# Editing a minibinder against profilin

The binder covers a patch of profilin where neighbouring strands expose both greasy and charged side chains, flanked by helices. This profilin, an actin-binding protein, comes from frogs (Neobatrachia). The binder has 86 residues and faces it with its second and third helices.

Target sequence: MSWNDYINNFVDGTVCTDAVILSLSPPHGVWAGHSSGNLCSVTAQEITPLISKDRNQLFINGIVLGGVKCSVLRDLWNEDSQQCLDARTKSSDGGTTFNIHMVRTNQAIVILKGGNGIHGGQLSQKCFDTIKYLRGVGY

Starting binder: QEATYNDLYERMFDAYLKSGGSDEEQFREMREQMDKRERALREHGLSESEINRNLLEYLRDFFPSVVDDPDPELEEILDLIERQLQ

Predicted complex (target, then binder):
């Protein structure tokens, strides 16, 4: 199964509307992403603070993904059993906001964006089996 | 007067459950994340008013992430928060 196959399996247009898989190690290259979404435009400069040891700045400054500002809702990045972070996109004009679920493996970061009305638990369920597989084979 | 997140906590819990929030543990985890956020903000030197504002913004963002169809009481709480944040 290619990295693009994982993206195609995640993005169904309802629960998950955008996704990206990128390297956990610098320079944080994108391995695959949904071509019409914004997450595939994520940069190393956006990822670097997200994975830093200084977790407090995430609550102070938020995060940016593919040019979109997000607030951090739950930081479990350093919790061995979860290794994830939940966020919500911010709206500058009062428009609809969306859940973001981010999860790391040994070598990768997987980021999913939810559709309208989609909760973080639904996103984590969407990628659960893939994350378990990748961790089990050393990715 | 300024509403605080502590003043709203018990109302929020009841309203969350009425809105179809099925998991008391998720609501308690929210509190743990708020405590972490509050500590980080205080260590950064924000005033009590700035901290309270940040935590209200967090609550405004949290509930849409866990509730589709808010009960009227939760909608009233969210409206109160929004009015205070403007």
């Amino acid at each position: 199964m290619s990295w693009n196959d994982y993206i195609n399996n995640f993005v169904d247009g309802t629960v998950c509307t955008d996704a990206v898989i990128l390297s956990l190690s610098p320079p944080h290259g994108v391995w695959a992403g949904h071509s019409s979404g914004n997450l595939c435009s994520v940069t190393a400069q956006e990822i670097t603070p997200l994975i830093s040891k200084d977790r407090n700045q995430l609550f102070i400054n938020g995060i940016v993904l593919g040019g979109v500002k997000c607030s951090v809702l739950r930081d479990l990045w350093n919790e061995d059993s979860q290794q994830c972070l939940d966020a919500r996109t911010k709206s500058s004009d009062g428009g609809t906001t969306f859940n973001i679920h981010m999860v790391r493996t040994n070598q990768a970061i997987v980021i999913l964006k939810g559709g309208n009305g989609i909760h973080g638990g639904q996103l984590s369920q969407k990628c659960f089996d893939t994350i378990k597989y990748l961790r089990g084979v050393g990715y | 007067q300024e509403a605080t997140y502590n003043d709203l906590y018990e109302r929020m819990f009841d309203a969350y459950l009425k809105s179809g929030g099925s998991d008391e543990e998720q609501f308690r985890e929210m509190r743990e994340q708020m405590d972490k956020r509050e500590r980080a903000l205080r260590e950064h030197g924000l005033s009590e008013s700035e901290i309270n504002r940040n935590l209200l913004e967090y609550l405004r963002d949290f509930f849409p992430s866990v509730v589709d169809d808010p009960d009227p009481e939760l909608e009233e709480i969210l409206d109160l928060i929004e009015r205070q944040l403007q």

All structures and binding changes here are a computational model's predictions, not observations. Each variant edits the template, meaning the best design so far, and is compared with it.

## 1. Asp68Pro

The binder's loop residue Asp68 hydrogen-bonds to profilin's His119. What happens with proline?

Prediction: The edit is neutral and is not kept. Pro68 loses the bond and only grazes target Gly117, while binder Ser65 gains bonds to target Arg88 and Asn99, possibly compensating.

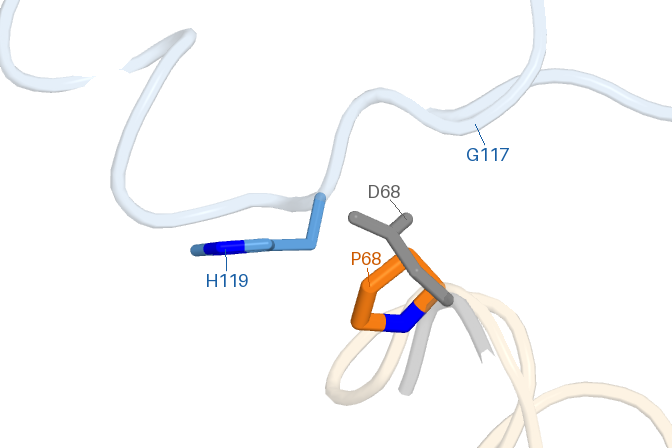
Asp68Pro near target Gly117 and His119, with the old side chain gray, the new one orange and target residues blue. In every panel, a dashed line is a polar contact in that particular model; the text counts only contacts that most of the models share.

## 2. Pro64Lys + Val67Phe

In helix 3, Pro64 bonds through its backbone to target Arg88; loop residue Val67 brushes target His119. How do lysine and phenylalanine compare?

Prediction: Affinity increases, making this the template. Both new residues bond through their backbones to target His119, Lys64 keeps the Arg88 bond, and binder Ser65 adds bonds to target Arg88 and Asn99. The backbone may sit better, though neither edit can be credited alone.

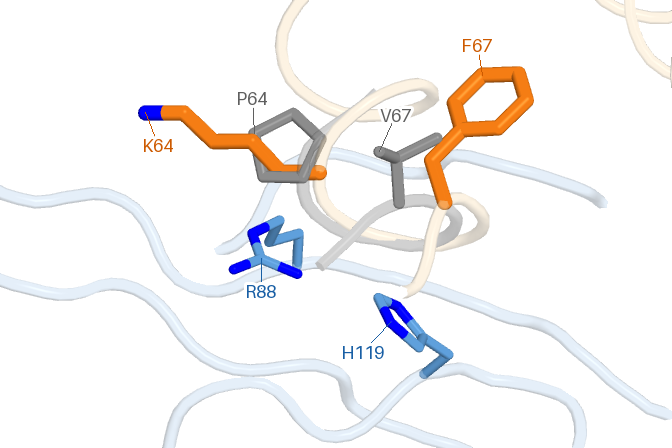
Pro64Lys + Val67Phe beside target Arg88 and His119.

## 3. Phe67Arg

Phe67 holds target His119 through a backbone hydrogen bond. What does a charged side chain do here?

Prediction: The ranking is essentially unchanged, so Phe67 stays. Arg67 scarcely reaches His119, and binder Asp68 loses its backbone bond there too, suggesting that these loop bonds matter little.

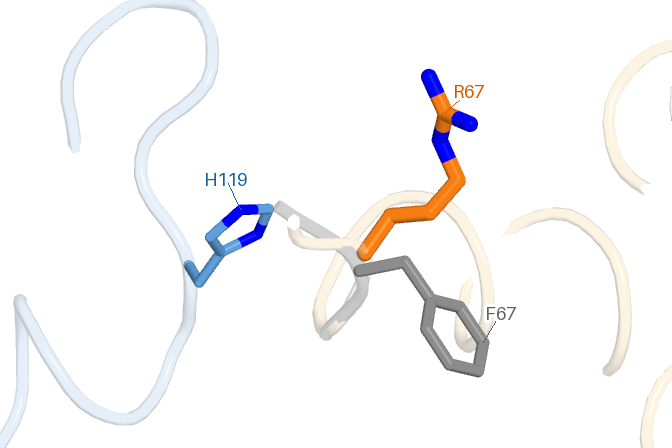
Phe67Arg beside target His119.

## 4. Arg37Gln + Tyr58Met

Arg37, in helix 2, lies on target Phe59 and bonds to the backbone of target Phe59 and Val72. Tyr58, in helix 3, rests on target Leu73 and bonds to its backbone. What follows from replacing both?

Prediction: The variant ranks far worse and is dropped. The model cannot place the binder reliably, leaving no contacts to interpret. Shortening one side chain and removing the other's ring may strip packing from both helices.

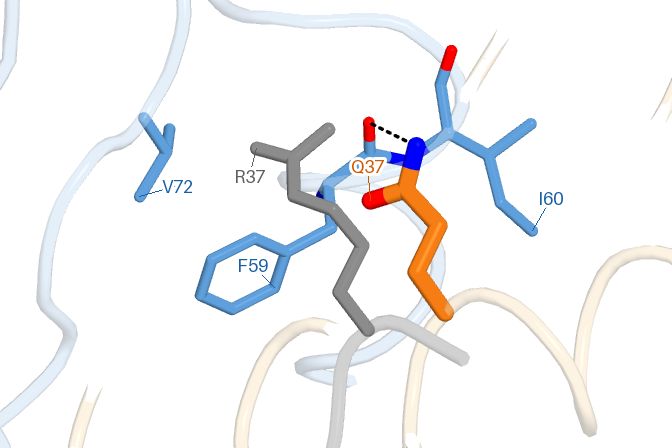
Arg37Gln with target Phe59, Ile60 and Val72.

## 5. Arg37Trp + Ser65Leu

Arg37 covers target Phe59 and bonds to nearby backbone, while Ser65, in helix 3, bonds to target Arg88, Asn99, His119 and Gly120. How do hydrophobic replacements fare?

Prediction: Their joint effect is neutral, and the template stands. Trp37 still covers Phe59. Leu65 keeps the Gly120 backbone bond and settles against target Leu73, Arg74 and Asp86. New packing plausibly offsets the lost hydrogen bonds.

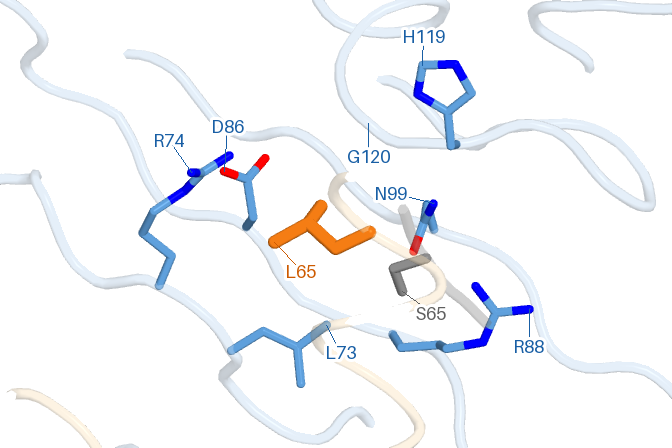
Ser65Leu among target Leu73, Arg74, Asp86, Arg88, Asn99 and Gly120.

## 6. Glu29Gln + Lys36Tyr

On helix 2, Glu29 forms a salt bridge with target Arg74, and Lys36 leans on target Phe59. What if both become uncharged?

Prediction: Affinity falls sharply, and the edits are discarded. No trustworthy binding arrangement emerges. Glutamine cannot form the salt bridge and tyrosine may fit poorly, but either could be responsible.

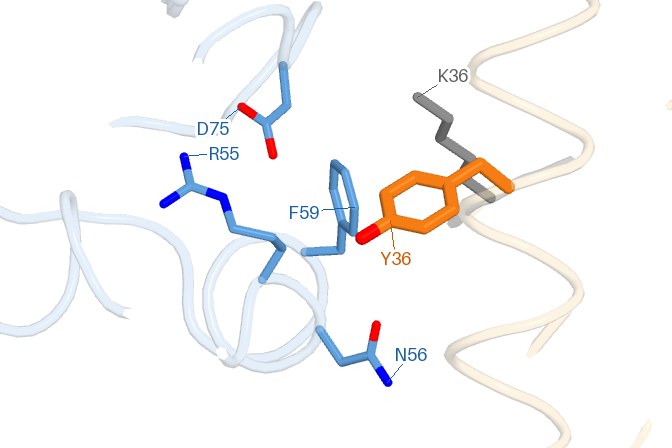
Lys36Tyr near target Arg55, Asn56, Phe59 and Asp75.

## 7. Val66Phe

Val66, at the end of helix 3, makes only glancing contact with target His119. What does a larger side chain do?

Prediction: Affinity increases greatly, and this becomes the template. Phe66 nestles against target Leu73, Arg74, Asp86 and Gly120, and binder Phe62 now meets Arg74. The ring probably fills space that valine cannot reach, outweighing lost hydrogen bonds to target Ser71 and His119.

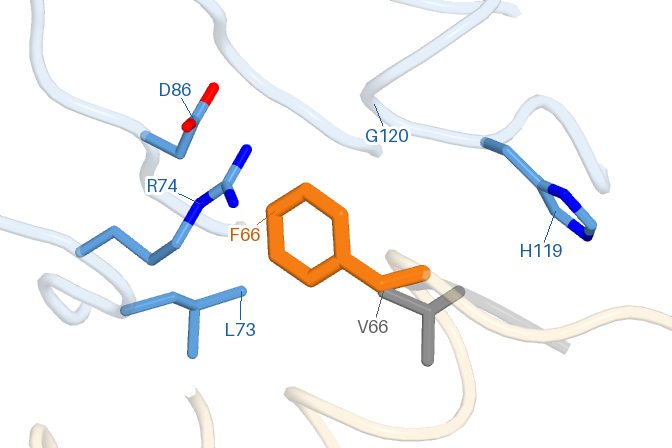
Val66Phe among target Leu73, Arg74, Asp86, His119 and Gly120.

## 8. Glu29Lys + Phe66Tyr

Glu29 rests against target Arg74, and Phe66 sits among target Leu73, Arg74, Asp86 and Gly120. What comes of reversing a charge and adding a hydroxyl?

Prediction: The pair is strongly deleterious and is rejected. Lys29 has no lasting contact, and binder Lys36 and Ala40 leave target Phe59. Tyr66 keeps the ring's packing and bonds to Asp86. Repulsion between Lys29 and Arg74 is plausible, but so is a cost for burying the hydroxyl.

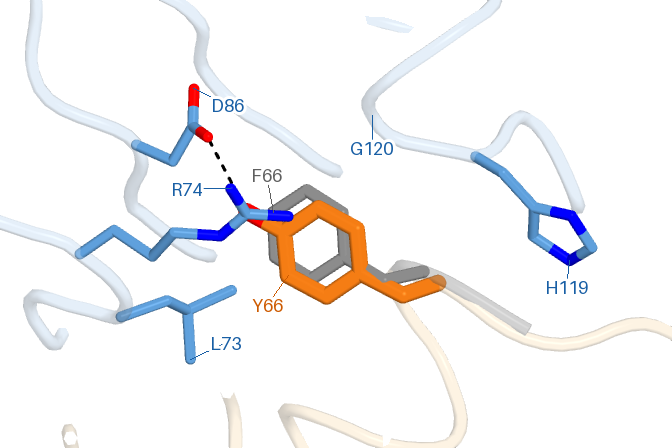
Phe66Tyr among target Leu73, Arg74, Asp86 and Gly120.

## 9. Lys36Arg + Phe66Met

Lys36 touches target Phe59, while Phe66 occupies the site around target Leu73 and Asp86. How do arginine and methionine perform?

Prediction: The variant ranks level with the template, which stays. Arg36 keeps Phe59 and adds a salt bridge and a backbone hydrogen bond with target Asp75, whereas Met66 finds no stable contact. A gain and a loss may be cancelling.

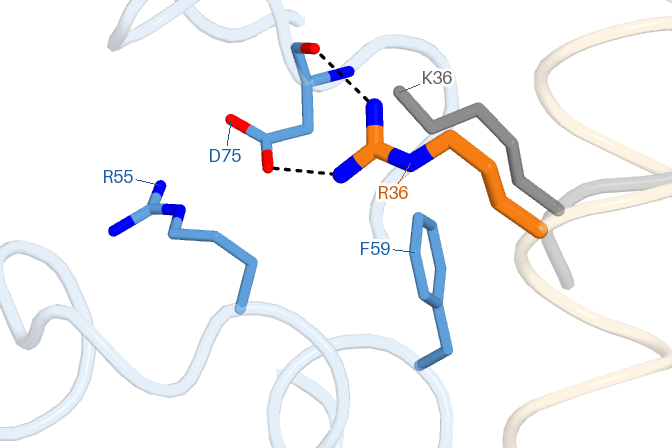
Lys36Arg near target Arg55, Phe59 and Asp75.

## 10. Gln33Thr + Arg37Ala

In helix 2, Gln33 lies along target Arg74 and bonds to the backbone of target Asp75. Arg37 contacts target Phe59 and the Val72 backbone. What if both are shortened?

Prediction: The effect is strongly negative, so neither edit survives. Both new residues touch only Phe59, and binder Glu29, Lys36 and Ala40 also lose contacts. Short side chains apparently cannot reach the target's strand, which may loosen helix 2.

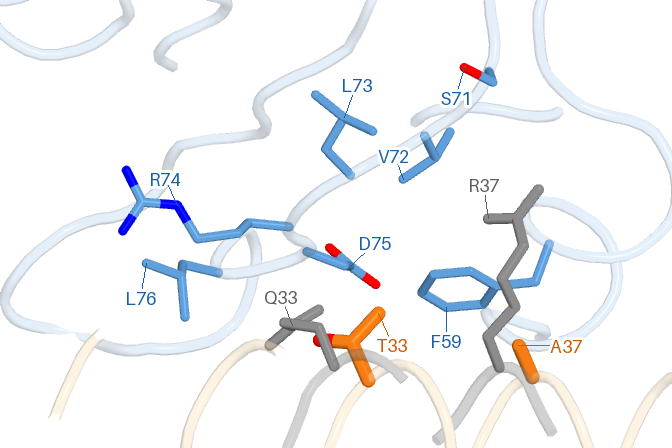
Gln33Thr + Arg37Ala facing target Phe59, Val72, Arg74 and Asp75.

## 11. Lys36Arg

Lys36 lies against target Phe59. What does arginine do on its own?

Prediction: It is expected to enhance affinity and joins the template. Arg36 retains Phe59 while packing against target Asp75, pairing with its charge and bonding to its backbone. Arginine's longer reach and broad guanidinium group likely allow this. By inference, Phe66Met cancelled the benefit in variant 9.

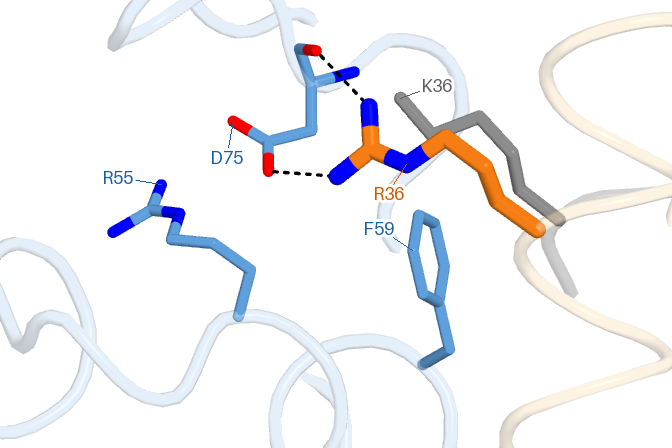
Lys36Arg with target Arg55, Phe59 and Asp75.

## 12. Leu8Phe + Lys64Ile

Leu8, in helix 1, has no persistent target contact, and Lys64 now only skims target Arg88 and His119. Do these swaps matter?

Prediction: Affinity holds steady, and the template is retained. Phe8 stays off the interface. Ile64 packs against Arg88 and bonds through its backbone to His119, without an evident net benefit.

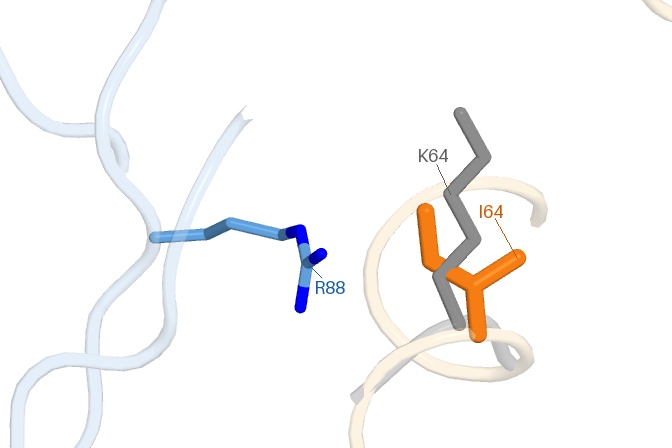
Lys64Ile beside target Arg88.

## 13. Tyr58Phe + Lys64Ile

Tyr58 packs against target Leu73 and bonds to its backbone; Lys64 lightly touches target Arg88 and His119. How does this pairing rank?

Prediction: It ranks better, and both edits enter the template. Phe58 keeps the packing without the bond, and Ile64 rests on Arg88. Binder Phe62 gains contact with Leu73, and binder Gln26 bonds to target Arg74. Variant 12 hints that removing the hydroxyl helps, perhaps because it is costly to bury, but Tyr58Phe is never tested alone.

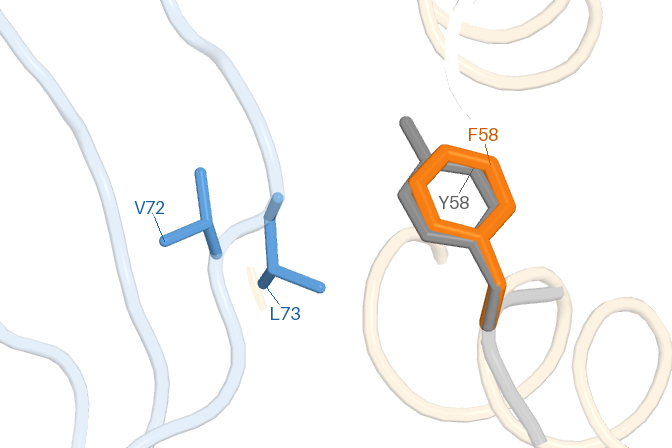
Tyr58Phe beside target Val72 and Leu73.

## 14. Arg37Lys

Arg37 lies over target Phe59 and bonds to the backbone of target Val72. What changes with lysine?

Prediction: The edit is neutral, so arginine remains. Lys37 keeps the packing but loses the bond. As with tryptophan in variant 5, a long or bulky side chain on Phe59 seems to matter more than that hydrogen bond.

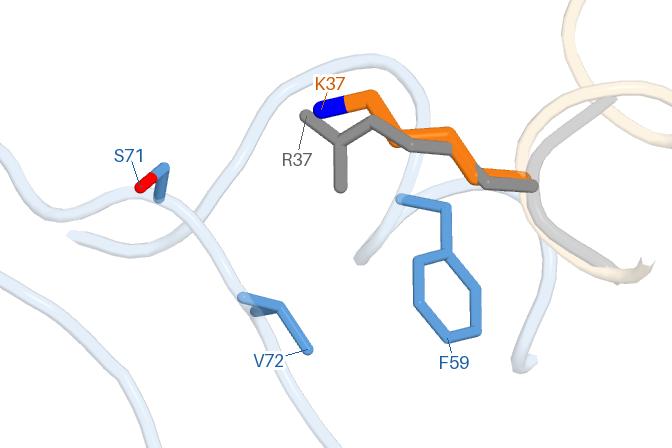
Arg37Lys near target Phe59, Ser71 and Val72.

## 15. Arg37Ile + His44Tyr

Arg37 spans target Phe59 and Val72, while His44, further along helix 2, touches target Ile60. What do isoleucine and tyrosine bring?

Prediction: They are expected to reduce affinity and are set aside. Ile37 keeps Phe59 and Tyr44 keeps Ile60. Binder Glu29 regains its salt bridge, but binder Gln33, Ala40 and Phe62 lose contacts. Short, branched isoleucine may fit poorly, though tyrosine could share the blame.

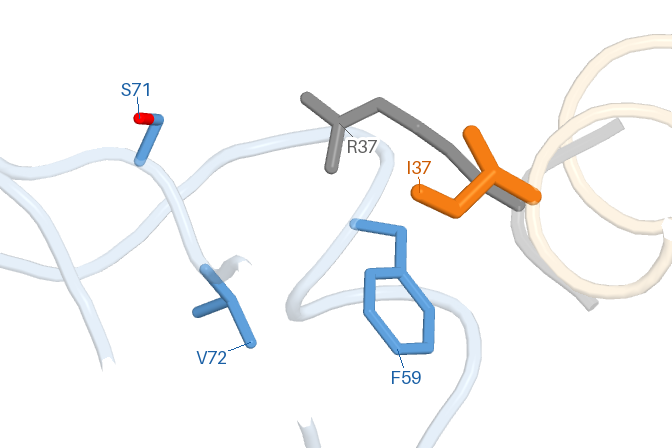
Arg37Ile near target Phe59, Ser71 and Val72.

## 16. Leu41Phe

Leu41, in helix 2, sits against target Ile60. How does an aromatic ring fare here?

Prediction: Affinity decreases, and leucine stays. Phe41 reaches both Ile60 and target Phe59, but binder Arg36, Ala40 and Phe62 lose packing against target Asp75, Phe59 and Arg74, respectively. The extra bulk probably displaces its neighbours.

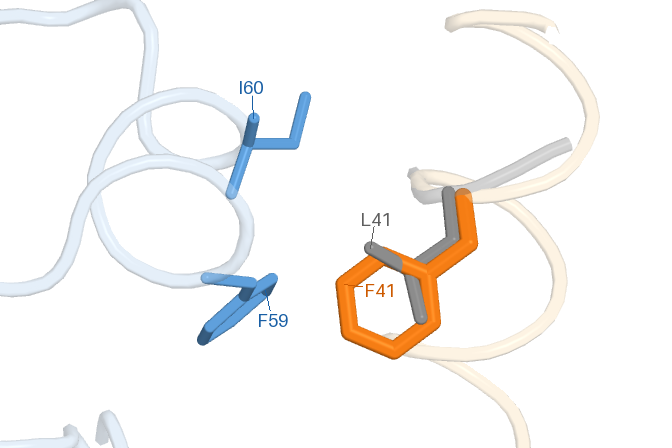
Leu41Phe against target Phe59 and Ile60.

## 17. Asn54Gln + Phe62Tyr

In helix 3, Asn54 makes no regular target contact, and Phe62 covers target Leu73 and Arg74. What if each grows slightly?

Prediction: No clear difference appears, and the template is unchanged. Gln54 grazes target Phe59, and Tyr62 preserves the ring's packing, which likely matters most. Binder Gln26 and Glu29 lose touch with Arg74 at no apparent cost.

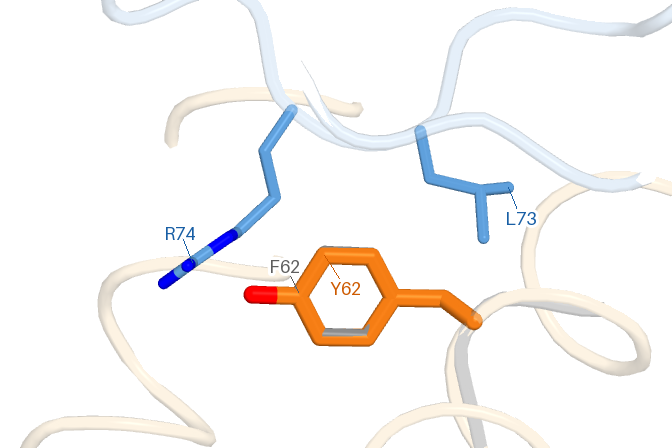
Phe62Tyr against target Leu73 and Arg74.

## 18. Glu29Asp + Asp79Ala

Glu29 leans on target Arg74; Asp79, in helix 4, has no sustained target contact. What do shorter side chains do?

Prediction: The combination is neutral and is not adopted. Asp29 forms a salt bridge with Arg74, and Ala79 remains off the interface. Alongside variants 6 and 8, this suggests that negative charge matters more than length at position 29.

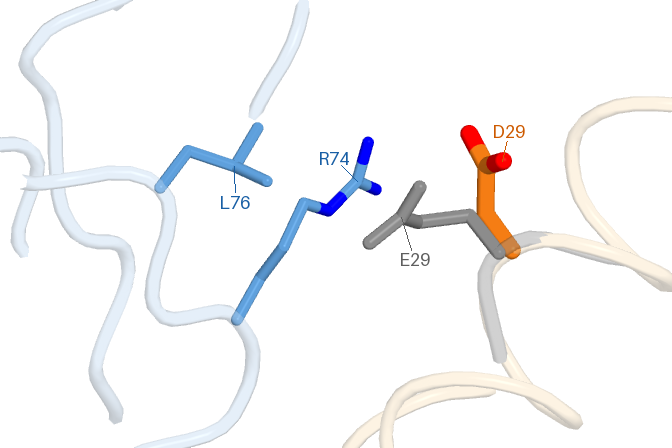
Glu29Asp near target Arg74 and Leu76.

## 19. Ser19Gly + Phe62Tyr

Ser19, in helix 1, makes no consistent target contact, while Phe62 rests on target Leu73 and Arg74. What is their combined effect when edited?

Prediction: The variant ranks about the same, leaving the template in place. Gly19 stays clear of profilin and Tyr62 again preserves the packing, so the hydroxyl appears tolerated without helping.

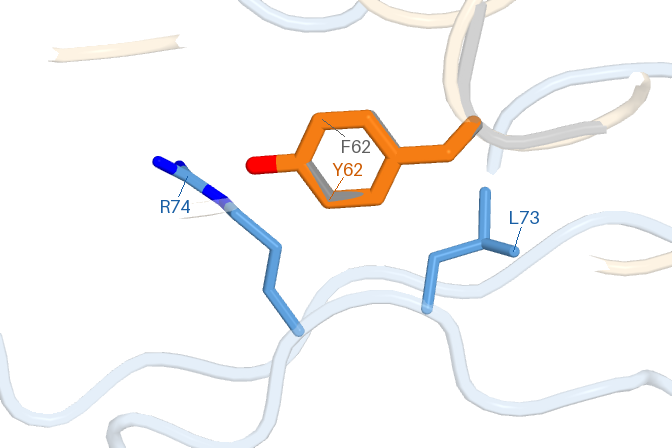
Phe62Tyr beside target Leu73 and Arg74.

## What profilin wants from a binder

The best design is variant 13, which ranks far better than the start and has a confidently predicted interface. It carries Lys36Arg, Tyr58Phe, Pro64Ile (by way of lysine), Val66Phe and Val67Phe.

Final binder: QEATYNDLYERMFDAYLKSGGSDEEQFREMREQMDRRERALREHGLSESEINRNLLEFLRDFFISFFDDPDPELEEILDLIERQLQ

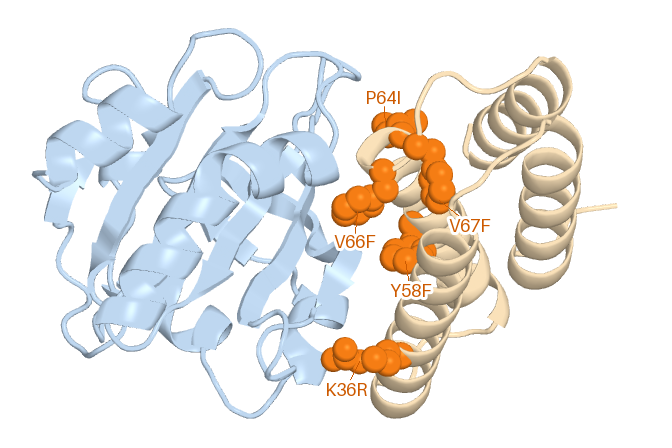
The final complex, with profilin pale blue, the binder pale orange and side chains that differ from the start as orange spheres.

The predictions favor aromatic rings from helix 3 around profilin's Leu73 and Arg74. Phenylalanine at binder position 66 gives the clearest gain, with phenylalanine at 58 and either phenylalanine or tyrosine at 62 alongside. Binder Ile64 and Ser65 meet target Arg88, though the serine's side-chain bonds seem replaceable by packing.

On helix 2, they favor arginine at 36 for target Asp75, a long or bulky residue at 37 over target Phe59, and leucine at 41 against target Ile60. An acid at 29 and glutamine at 33, both facing target Arg74, look worth keeping, although that evidence comes from paired edits.

The predictions argue against phenylalanine at 41 and valine or methionine at 66. Less certainly, they disfavor losing the negative charge at 29 or shortening 33 and 37. The tested loop and off-interface positions appear tolerant, and extra hydrogen bonds alone do not ensure higher predicted affinity.